Mutating a Nanobody against Ribosomal Protein L7ae

The surface covered by the binder lies where a helix near the C terminus of the target runs beside a short strand and its neighbouring loops. The target is the 50S ribosomal protein L7ae from Tumebacillus, and the binder is a nanobody. All structures and outcomes described here are computed, and none has been measured.

The target sequence is: MNDGRIYNLLGLAMRAGALTAGNDACMSSVRSGKAALAVIASDTGGNAKKKYADKCKHYGVPLVELGTKDSLGHAVGKAQNAILVLTDRGFAHRILQLTGENIGGEAH

The starting nanobody is: QVQLVESGGGLAQAGGSLRLSCAASGRDFSIGLMAWFRQPPGKEREFVAAGFEPLGITYYADSVKGRFTISRDNAKNTVYLQMNSLKPEDTAVYYCAASPLISSNIGKRLDYWGQGTQVTVSS

Here is the predicted structure of the unmutated complex.
């Protein structure tokens, strides 16, 4: 499992100006077409997840559920953060690629 | 109502090929995850292949890498699994699965599943 690589990429994207955090800014990026990928914490409330799922679908933005508010916050230099948006397609592609490596995770 | 309907299964000889199709209705999956899983006789369901859109990223289980290819026709809302160089151990019920949004790396199950199509590969 390479969750550390994902969190490092999130930190790099933040420093490169390719990442938006916070509810209003992320929603604006999704609506404006700037969002290449949205990332929502697994422990985000159900209503908020539904809101972002509906908006991301409407505006053609891929959405992944990843980590917790604590882990996403830490990766971008905050205490907590429920939602992130990648605005760079290169970062978005690499992060999405890494999240997909765990689809086949199997418990016997 | 979202429905996934698999087709294209059947009997094949070892070394042969089959192409599975999964037609989705009730929702557009042109953005999101579509995947194939299989359940061999007497075993738990296992991952086969997945595609993420719009970035075109694909993943394969090691056991099928180089032999199977996942692809999509978004105009038909359909995902395909081209299965080449079939082996008897590929015998399984193959399931199409989809999620409009991706929660793959945290152990979450996919939201929608088809009923499955039988693939049998004889020696």

Residues are numbered sequentially along each chain, not by an antibody scheme. At the outset, the binder's CDR2 loop lies against the helix bearing target Leu96, while its CDR3 loop makes backbone hydrogen bonds with target Leu63 and Glu65 on the strand. Each candidate adds mutations to the incumbent, the best binder so far, and is compared with it.

The first candidate is Ser103Arg/Ser104Gly/Asn105Leu, all in CDR3. Ser103 rests on target Glu65, Ser104 grazes target Thr99 and Asn102, and Asn105 has no lasting partner. For this binder, the combination is predicted to hinder binding. No reliable pose emerges, though glycine may loosen a loop that has to align with the target's strand.

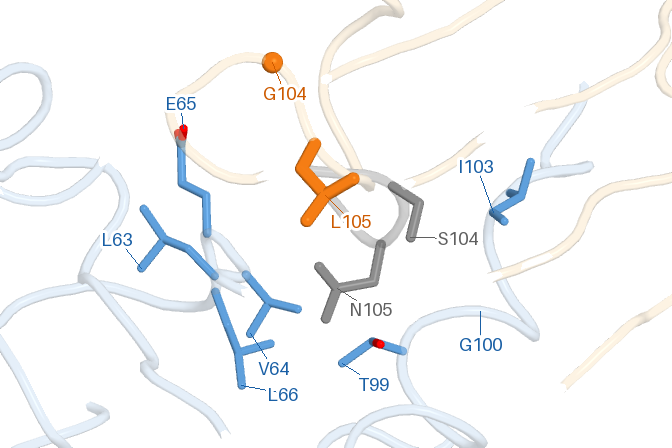
Asn105Leu and Ser104Gly are laid onto the earlier pose near target Glu65, Leu66 and Thr99, with old side chains gray, new ones orange and target residues blue. Here and below, any dashes link polar atoms that lie close in one sampled model; the text goes by what most predictions agree on, which may be fewer bonds.

Pro100Ser/Ser104Ala alters the same loop, at a proline without steady target contact and at the lightly touching Ser104. The pair renders the modelled binder far stickier toward the target, and this candidate becomes the incumbent. Ser100 still has no steady partner, but Ala104 packs against target Leu66 and Thr99, and its backbone hydrogen-bonds to target Glu65 and Asn102. Alanine may settle better on this partly nonpolar patch, extending the backbone pairing, although removing the proline could also help the loop adjust.

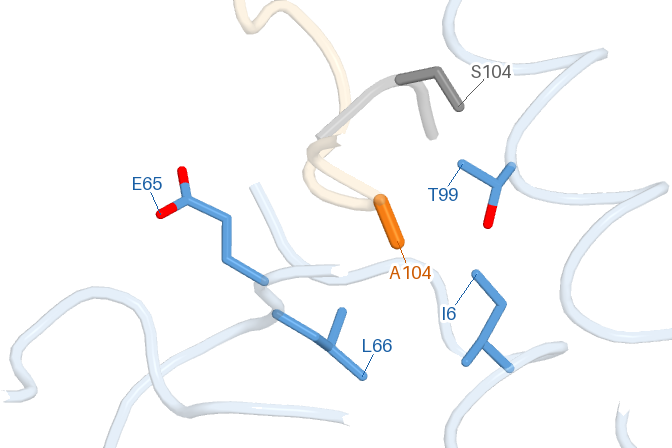
Ser104Ala is shown with the old binder laid onto the new pose, beside target Ile6, Glu65, Leu66 and Thr99.

Phe52Gln/Leu55Gln/Arg109Lys changes two CDR2 residues and one in CDR3. Phe52 covers target Leu96, Thr99, Gly100 and Ile103, Leu55 touches target Pro62 and Leu96, and Arg109 only brushes target Glu106. The mutations greatly weaken predicted binding to the target. The complex cannot be placed with confidence, plausibly because two polar amides are poor cover for the hydrophobic surface around target Leu96.

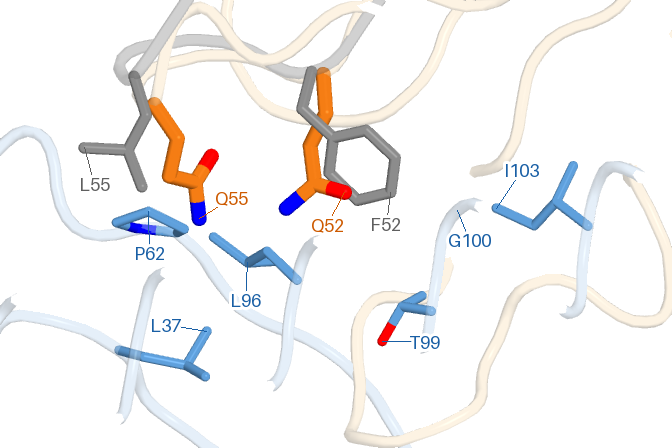
Phe52Gln and Leu55Gln are laid onto the earlier pose near target Pro62, Leu96 and Ile103.

Ile31Ser/Phe52Leu/Ala104Ser involves all three CDRs. Ile31 in CDR1 meets target Lys57 and Gly60, Phe52 lies on the helix, and Ala104 sits against target Leu66 and Thr99. The computed effect on binding is strongly unfavorable. No dependable pose is found. Each mutation shrinks a nonpolar contact or makes it polar, so the loss may be shared.

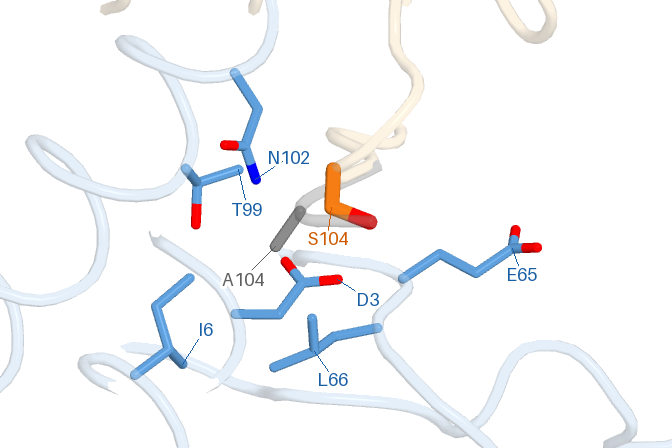
Ala104Ser is shown among target Glu65, Leu66, Thr99 and Asn102.

Leu101Glu/Gly107Arg places two charges in CDR3, where Leu101 packs against target Lys49, Leu63 and Glu65 and Gly107 scarcely reaches target Glu106. Following these mutations, the binder is expected to bind much more weakly. Its position on the target is left uncertain. Although target Lys49 is close, a carboxylate at binder position 101 would probably be ill suited to lying on a leucine and beside another glutamate.

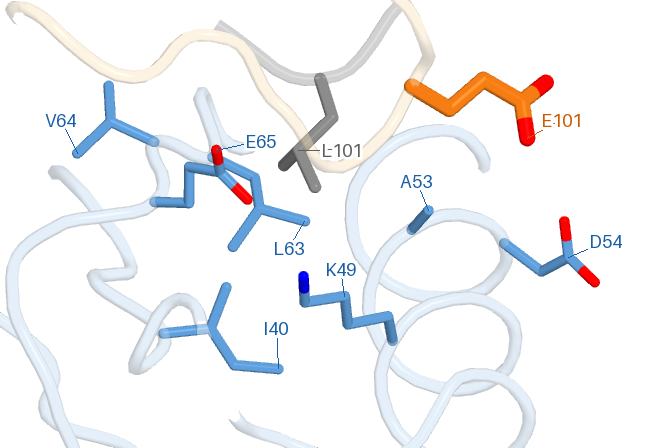
Leu101Glu is laid onto the earlier pose near target Lys49, Ala53, Leu63 and Glu65.

Phe52His/Leu55Trp/Ala104Tyr replaces the two CDR2 residues that share target Leu96, along with the alanine beside target Leu66. Judged against the incumbent, it confers greatly diminished predicted binding. The pose shifts, with Trp55 spreading to target Ala36, Arg89 and Ala92 and Tyr104 hydrogen-bonding to target Asp3. His52, however, lacks the phenylalanine's contacts with target Thr99, Gly100 and Ile103, and binder Asn105 loses target Leu66 and Gly67. The larger rings seem to gain peripheral contacts at the expense of the original fit.

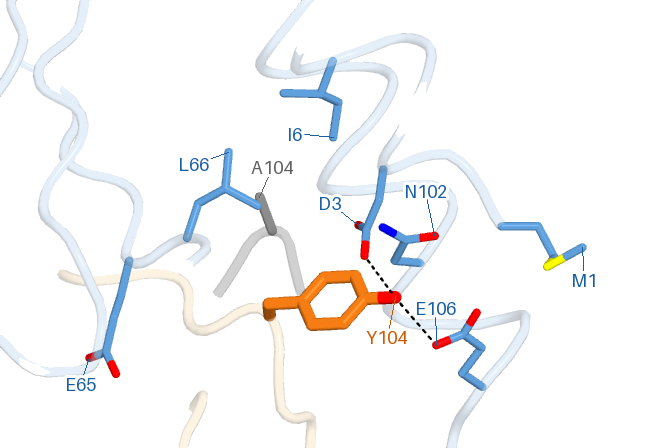
Ala104Tyr is shown near target Asp3, Glu65, Leu66 and Asn102.

Asn105Ile/Arg109Lys returns to CDR3. In the incumbent, Asn105 touches target Leu66 and hydrogen-bonds to target Ser42 and the Gly67 backbone, while Arg109 is at the fringe near target Glu106. For this binder, the pair is predicted to hinder binding severely. There is no trustworthy pose to inspect, but an isoleucine side chain cannot make the asparagine's hydrogen bonds, which may contribute.

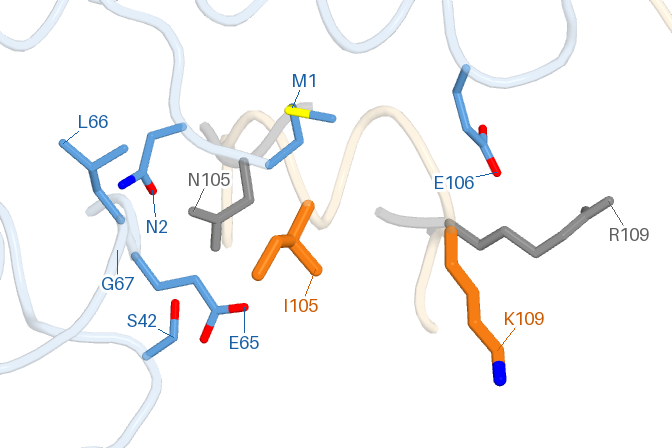
Asn105Ile and Arg109Lys are laid onto the earlier pose near target Ser42, Leu66, Gly67 and Glu106.

Leu55Tyr/Ile57Leu/Leu101Ile exchanges three aliphatic residues. Leu55 lies on target Pro62 and Leu96, Ile57 on target His93 and Leu96, and Leu101 on target Lys49, Leu63 and Glu65. The set renders the modelled binder stickier, and it is carried forward. Tyr55 adds target Arg89 and His93 and a hydrogen bond to the backbone of target Ala36, while Leu57 keeps only target Leu96. Ile101 trades target Lys49 for Ala53, and its neighbour Ile102 regains a backbone bond with target Leu63. Broader cover of the helix and better seating on the strand are both plausible causes.

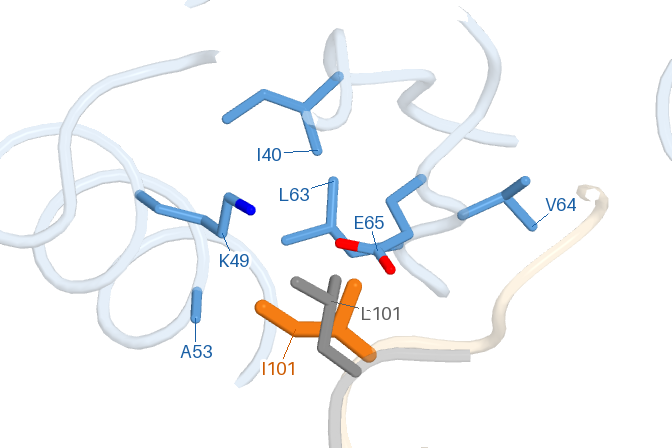
Leu101Ile is shown beside target Lys49, Ala53, Leu63 and Glu65.

Ile31Ser/Ile102Val/Asn105Arg alters the contact with target Gly60, the residue paired with target Leu63 and Glu65, and the asparagine bonded to target Ser42 and Gly67. Together the mutations sharply weaken predicted binding. Ser31 and Arg105 only skim the target, and Val102, though it touches target Val64 and Thr99, keeps its backbone bond with Glu65 alone. The binder appears to loosen at several points at once.

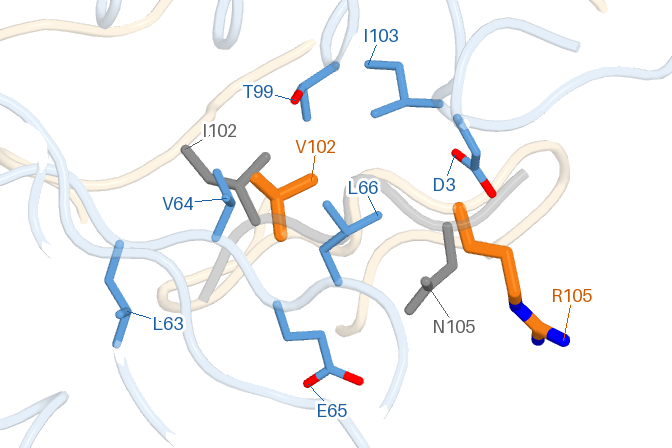
Ile102Val and Asn105Arg are shown near target Leu63, Val64, Glu65 and Thr99.

Leu33Ile/Leu110Val concerns a CDR1 leucine that packs against target Ile103 and a CDR3 leucine that just reaches it. The computed effect on binding is favorable, and this candidate becomes the incumbent. Neither new residue holds a steady target contact. Instead the pose shifts: binder Leu57 reaches target Gln97 and binder Arg27 rests on target Lys57 despite their like charges, while Phe52 leaves target Leu96 and Tyr55 loses its bond to target Ala36. These contacts do not explain the gain, which may arise indirectly from how the loops are supported.

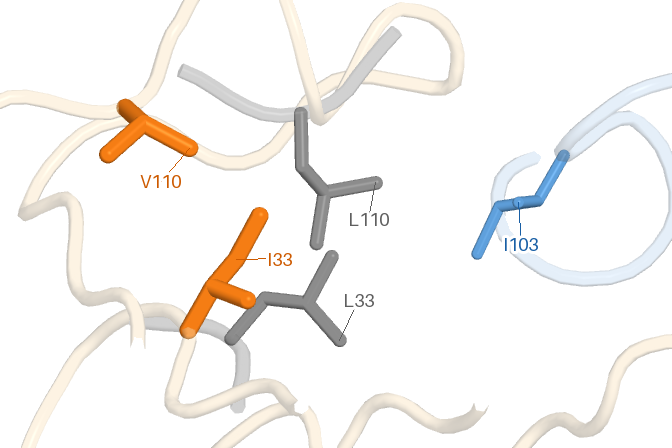
Leu33Ile and Leu110Val are shown with target Ile103.

Phe52Leu/Ile102Val shortens two hydrophobic residues. Phe52 now covers target Thr99, Gly100 and Ile103, and Ile102 packs against target Val64 and Leu96 while pairing with the strand. Following these mutations, the binder is expected to bind far more weakly. Val102 retains the same partners, but Leu52 touches only target Leu96, and binder Tyr59 loses target Glu101 and moves its hydrogen bond from the Gln97 backbone to that of Leu96. Leucine is probably too small to cover the end of the helix, though the valine may also cost something.

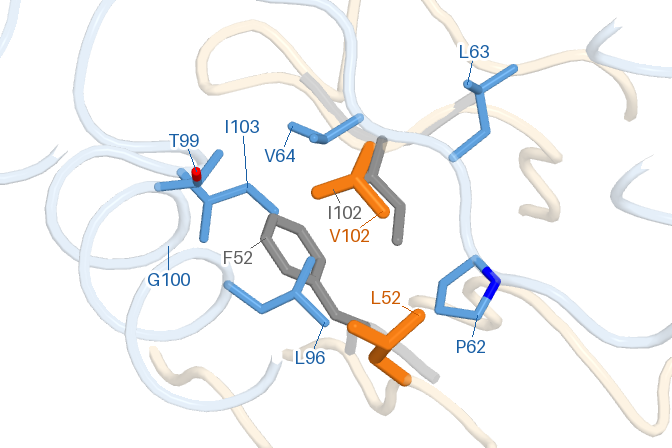
Ile102Val and Phe52Leu are shown near target Val64, Leu96, Thr99 and Ile103.

Ile102Val/Asn105Arg combines the same mutation on the strand with one at Asn105, which has no steady partner in the present pose. Judged against the incumbent, it confers much diminished predicted binding. Val102 again keeps its partners and Arg105 finds none, yet binder Phe52 slides from target Thr99, Gly100 and Ile103 to Pro62 and Leu96. The isoleucine's extra carbon may help hold the neighbouring packing in place, but its role is not isolated.

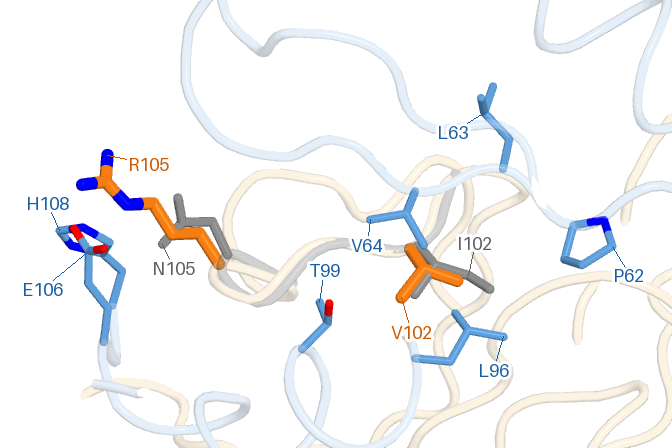
Ile102Val and Asn105Arg are shown near target Val64, Leu96, Thr99 and Glu106.

Ile31Ser/Asn105Arg changes that unengaged asparagine together with Ile31, which lies on target Gly60 and Pro62. For this binder, the pair is predicted to hinder binding. Ser31 keeps only target Gly60, Arg105 barely meets target Glu106, and binder Phe52 loses target Thr99. Serine presumably covers the target's loop less well. The setback is smaller than when Asn105Arg accompanies Ile102Val, suggesting that position 102 is the more sensitive.

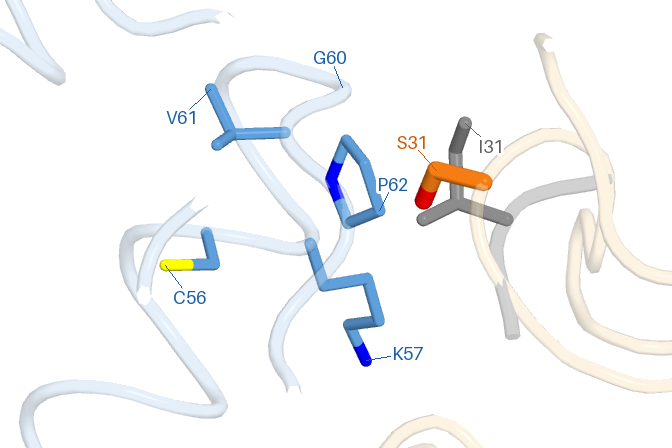
Ile31Ser is shown near target Lys57, Gly60 and Pro62.

Ile101Leu/Arg109Lys makes two conservative exchanges. Ile101 packs against target Ala53, Leu63 and Glu65, and Arg109 now forms a salt bridge with that glutamate. The pair renders the modelled binder far less sticky. Leu101 misses target Ala53, while Lys109 preserves the salt bridge but comes close to the positive charge of target Lys49. Poorer filling and charge repulsion could each contribute.

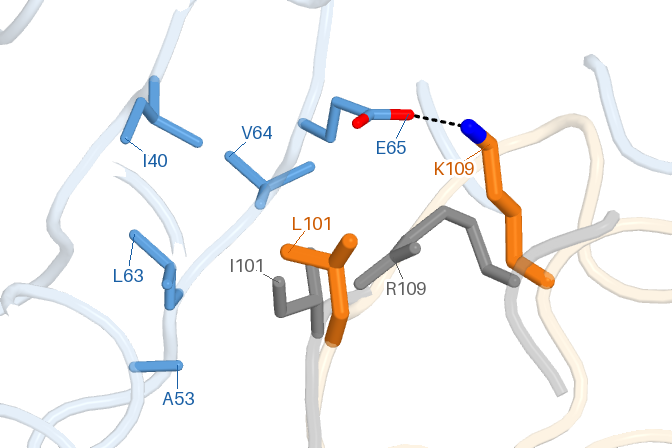
Ile101Leu and Arg109Lys are shown near target Ala53, Leu63 and Glu65.

Ile31Phe/Tyr55Met replaces the isoleucine on target Gly60 and Pro62 and the tyrosine on target His93 and Leu96. The mutations greatly weaken predicted binding. Met55 keeps both partners, but Phe31 loses target Pro62, and binder Phe52, Tyr59 and Ile102 each give up a contact. Hydrophobic character alone seems insufficient, and side-chain shape probably matters at one or both positions.

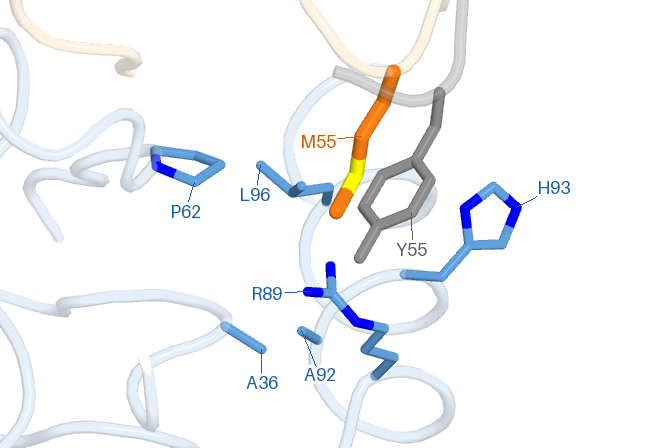
Tyr55Met is shown beside target Arg89, His93 and Leu96.

Tyr59Met/Ile102Asn touches both the helix and the strand. Tyr59 in CDR2 hydrogen-bonds to the backbone of target Gln97 and covers Gly100, Glu101 and Ile103, while Ile102 sits on target Val64 and Leu96. The computed effect on binding is strongly unfavorable. No convincing pose results. Methionine lacks the tyrosine's hydroxyl, and asparagine would put a polar group between hydrophobic residues, so either could be responsible.

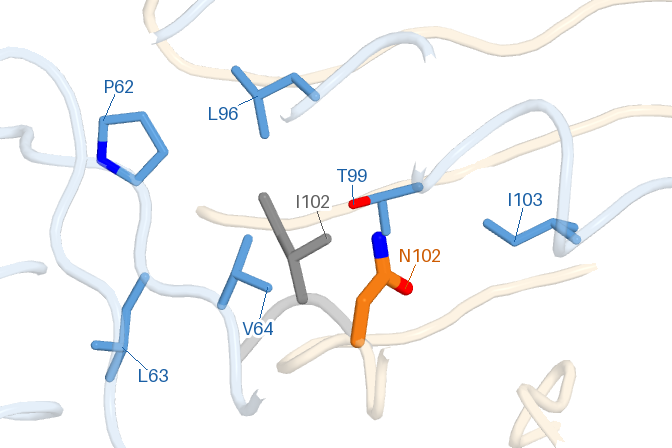
Ile102Asn is shown among target Pro62, Val64, Leu96 and Thr99.

Tyr55Arg/Asn105Thr replaces the ring on target His93 and Leu96 and the asparagine that lacks a steady contact. Following these mutations, the binder is expected to bind much more weakly. The pose is unresolved, but arginine would bring a positive charge near target Arg89 and remove flat packing from the helix, a likely disadvantage.

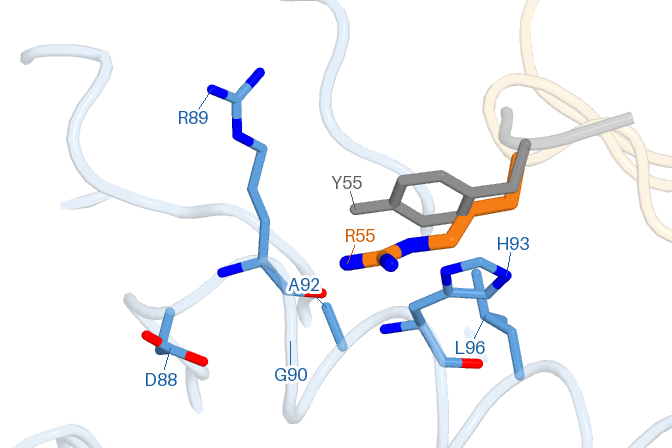
Tyr55Arg is laid onto the earlier pose near target Arg89, His93 and Leu96.

The best design overall thus carries Pro100Ser/Ser104Ala, Leu55Tyr/Ile57Leu/Leu101Ile and Leu33Ile/Leu110Val. Its interface is modelled with confidence, and it is predicted to bind far better than the starting nanobody.

Its sequence is: QVQLVESGGGLAQAGGSLRLSCAASGRDFSIGIMAWFRQPPGKEREFVAAGFEPYGLTYYADSVKGRFTISRDNAKNTVYLQMNSLKPEDTAVYYCAASSIISANIGKRVDYWGQGTQVTVSS

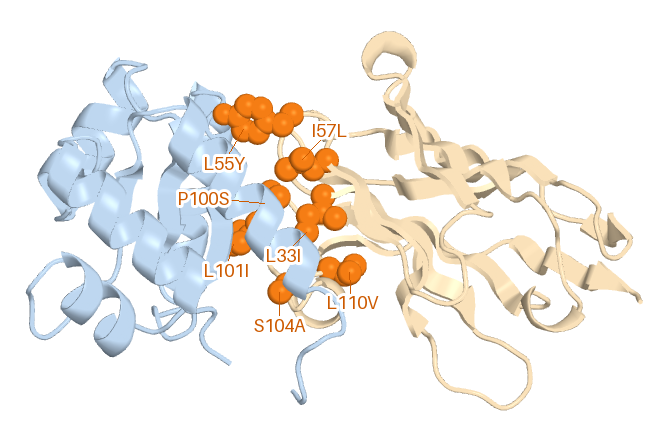
The final complex is shown with the target pale blue, the binder pale orange and the side chains that differ from the start as orange spheres.

The predictions favor a binder that covers the target's helix with aromatic and aliphatic side chains while pairing backbone to backbone with its strand. On the helix side, they favor Phe52 over target Thr99, Gly100 and Ile103, Tyr55 and Leu57 over target His93 and Leu96, and Tyr59 bonded to the backbone of target Gln97. Along the strand, they favor Ile101 reaching target Ala53, Ile102 on target Val64 and Leu96, a small nonpolar Ala104, and Arg109 opposite target Glu65. Ile31 suits the target's loop at Gly60 and Pro62.

Because every candidate combines mutations, these preferences remain inferences. With that caution, the predictions disfavor polar or charged replacements for the hydrophobic residues at binder positions 31, 52, 55, 101 and 102, smaller side chains at 52 and 102, and glycine or a bulky ring at 104. No candidate that replaces Asn105 or Arg109 is predicted to improve binding, so both are best retained, even though the asparagine has no steady contact in the final pose.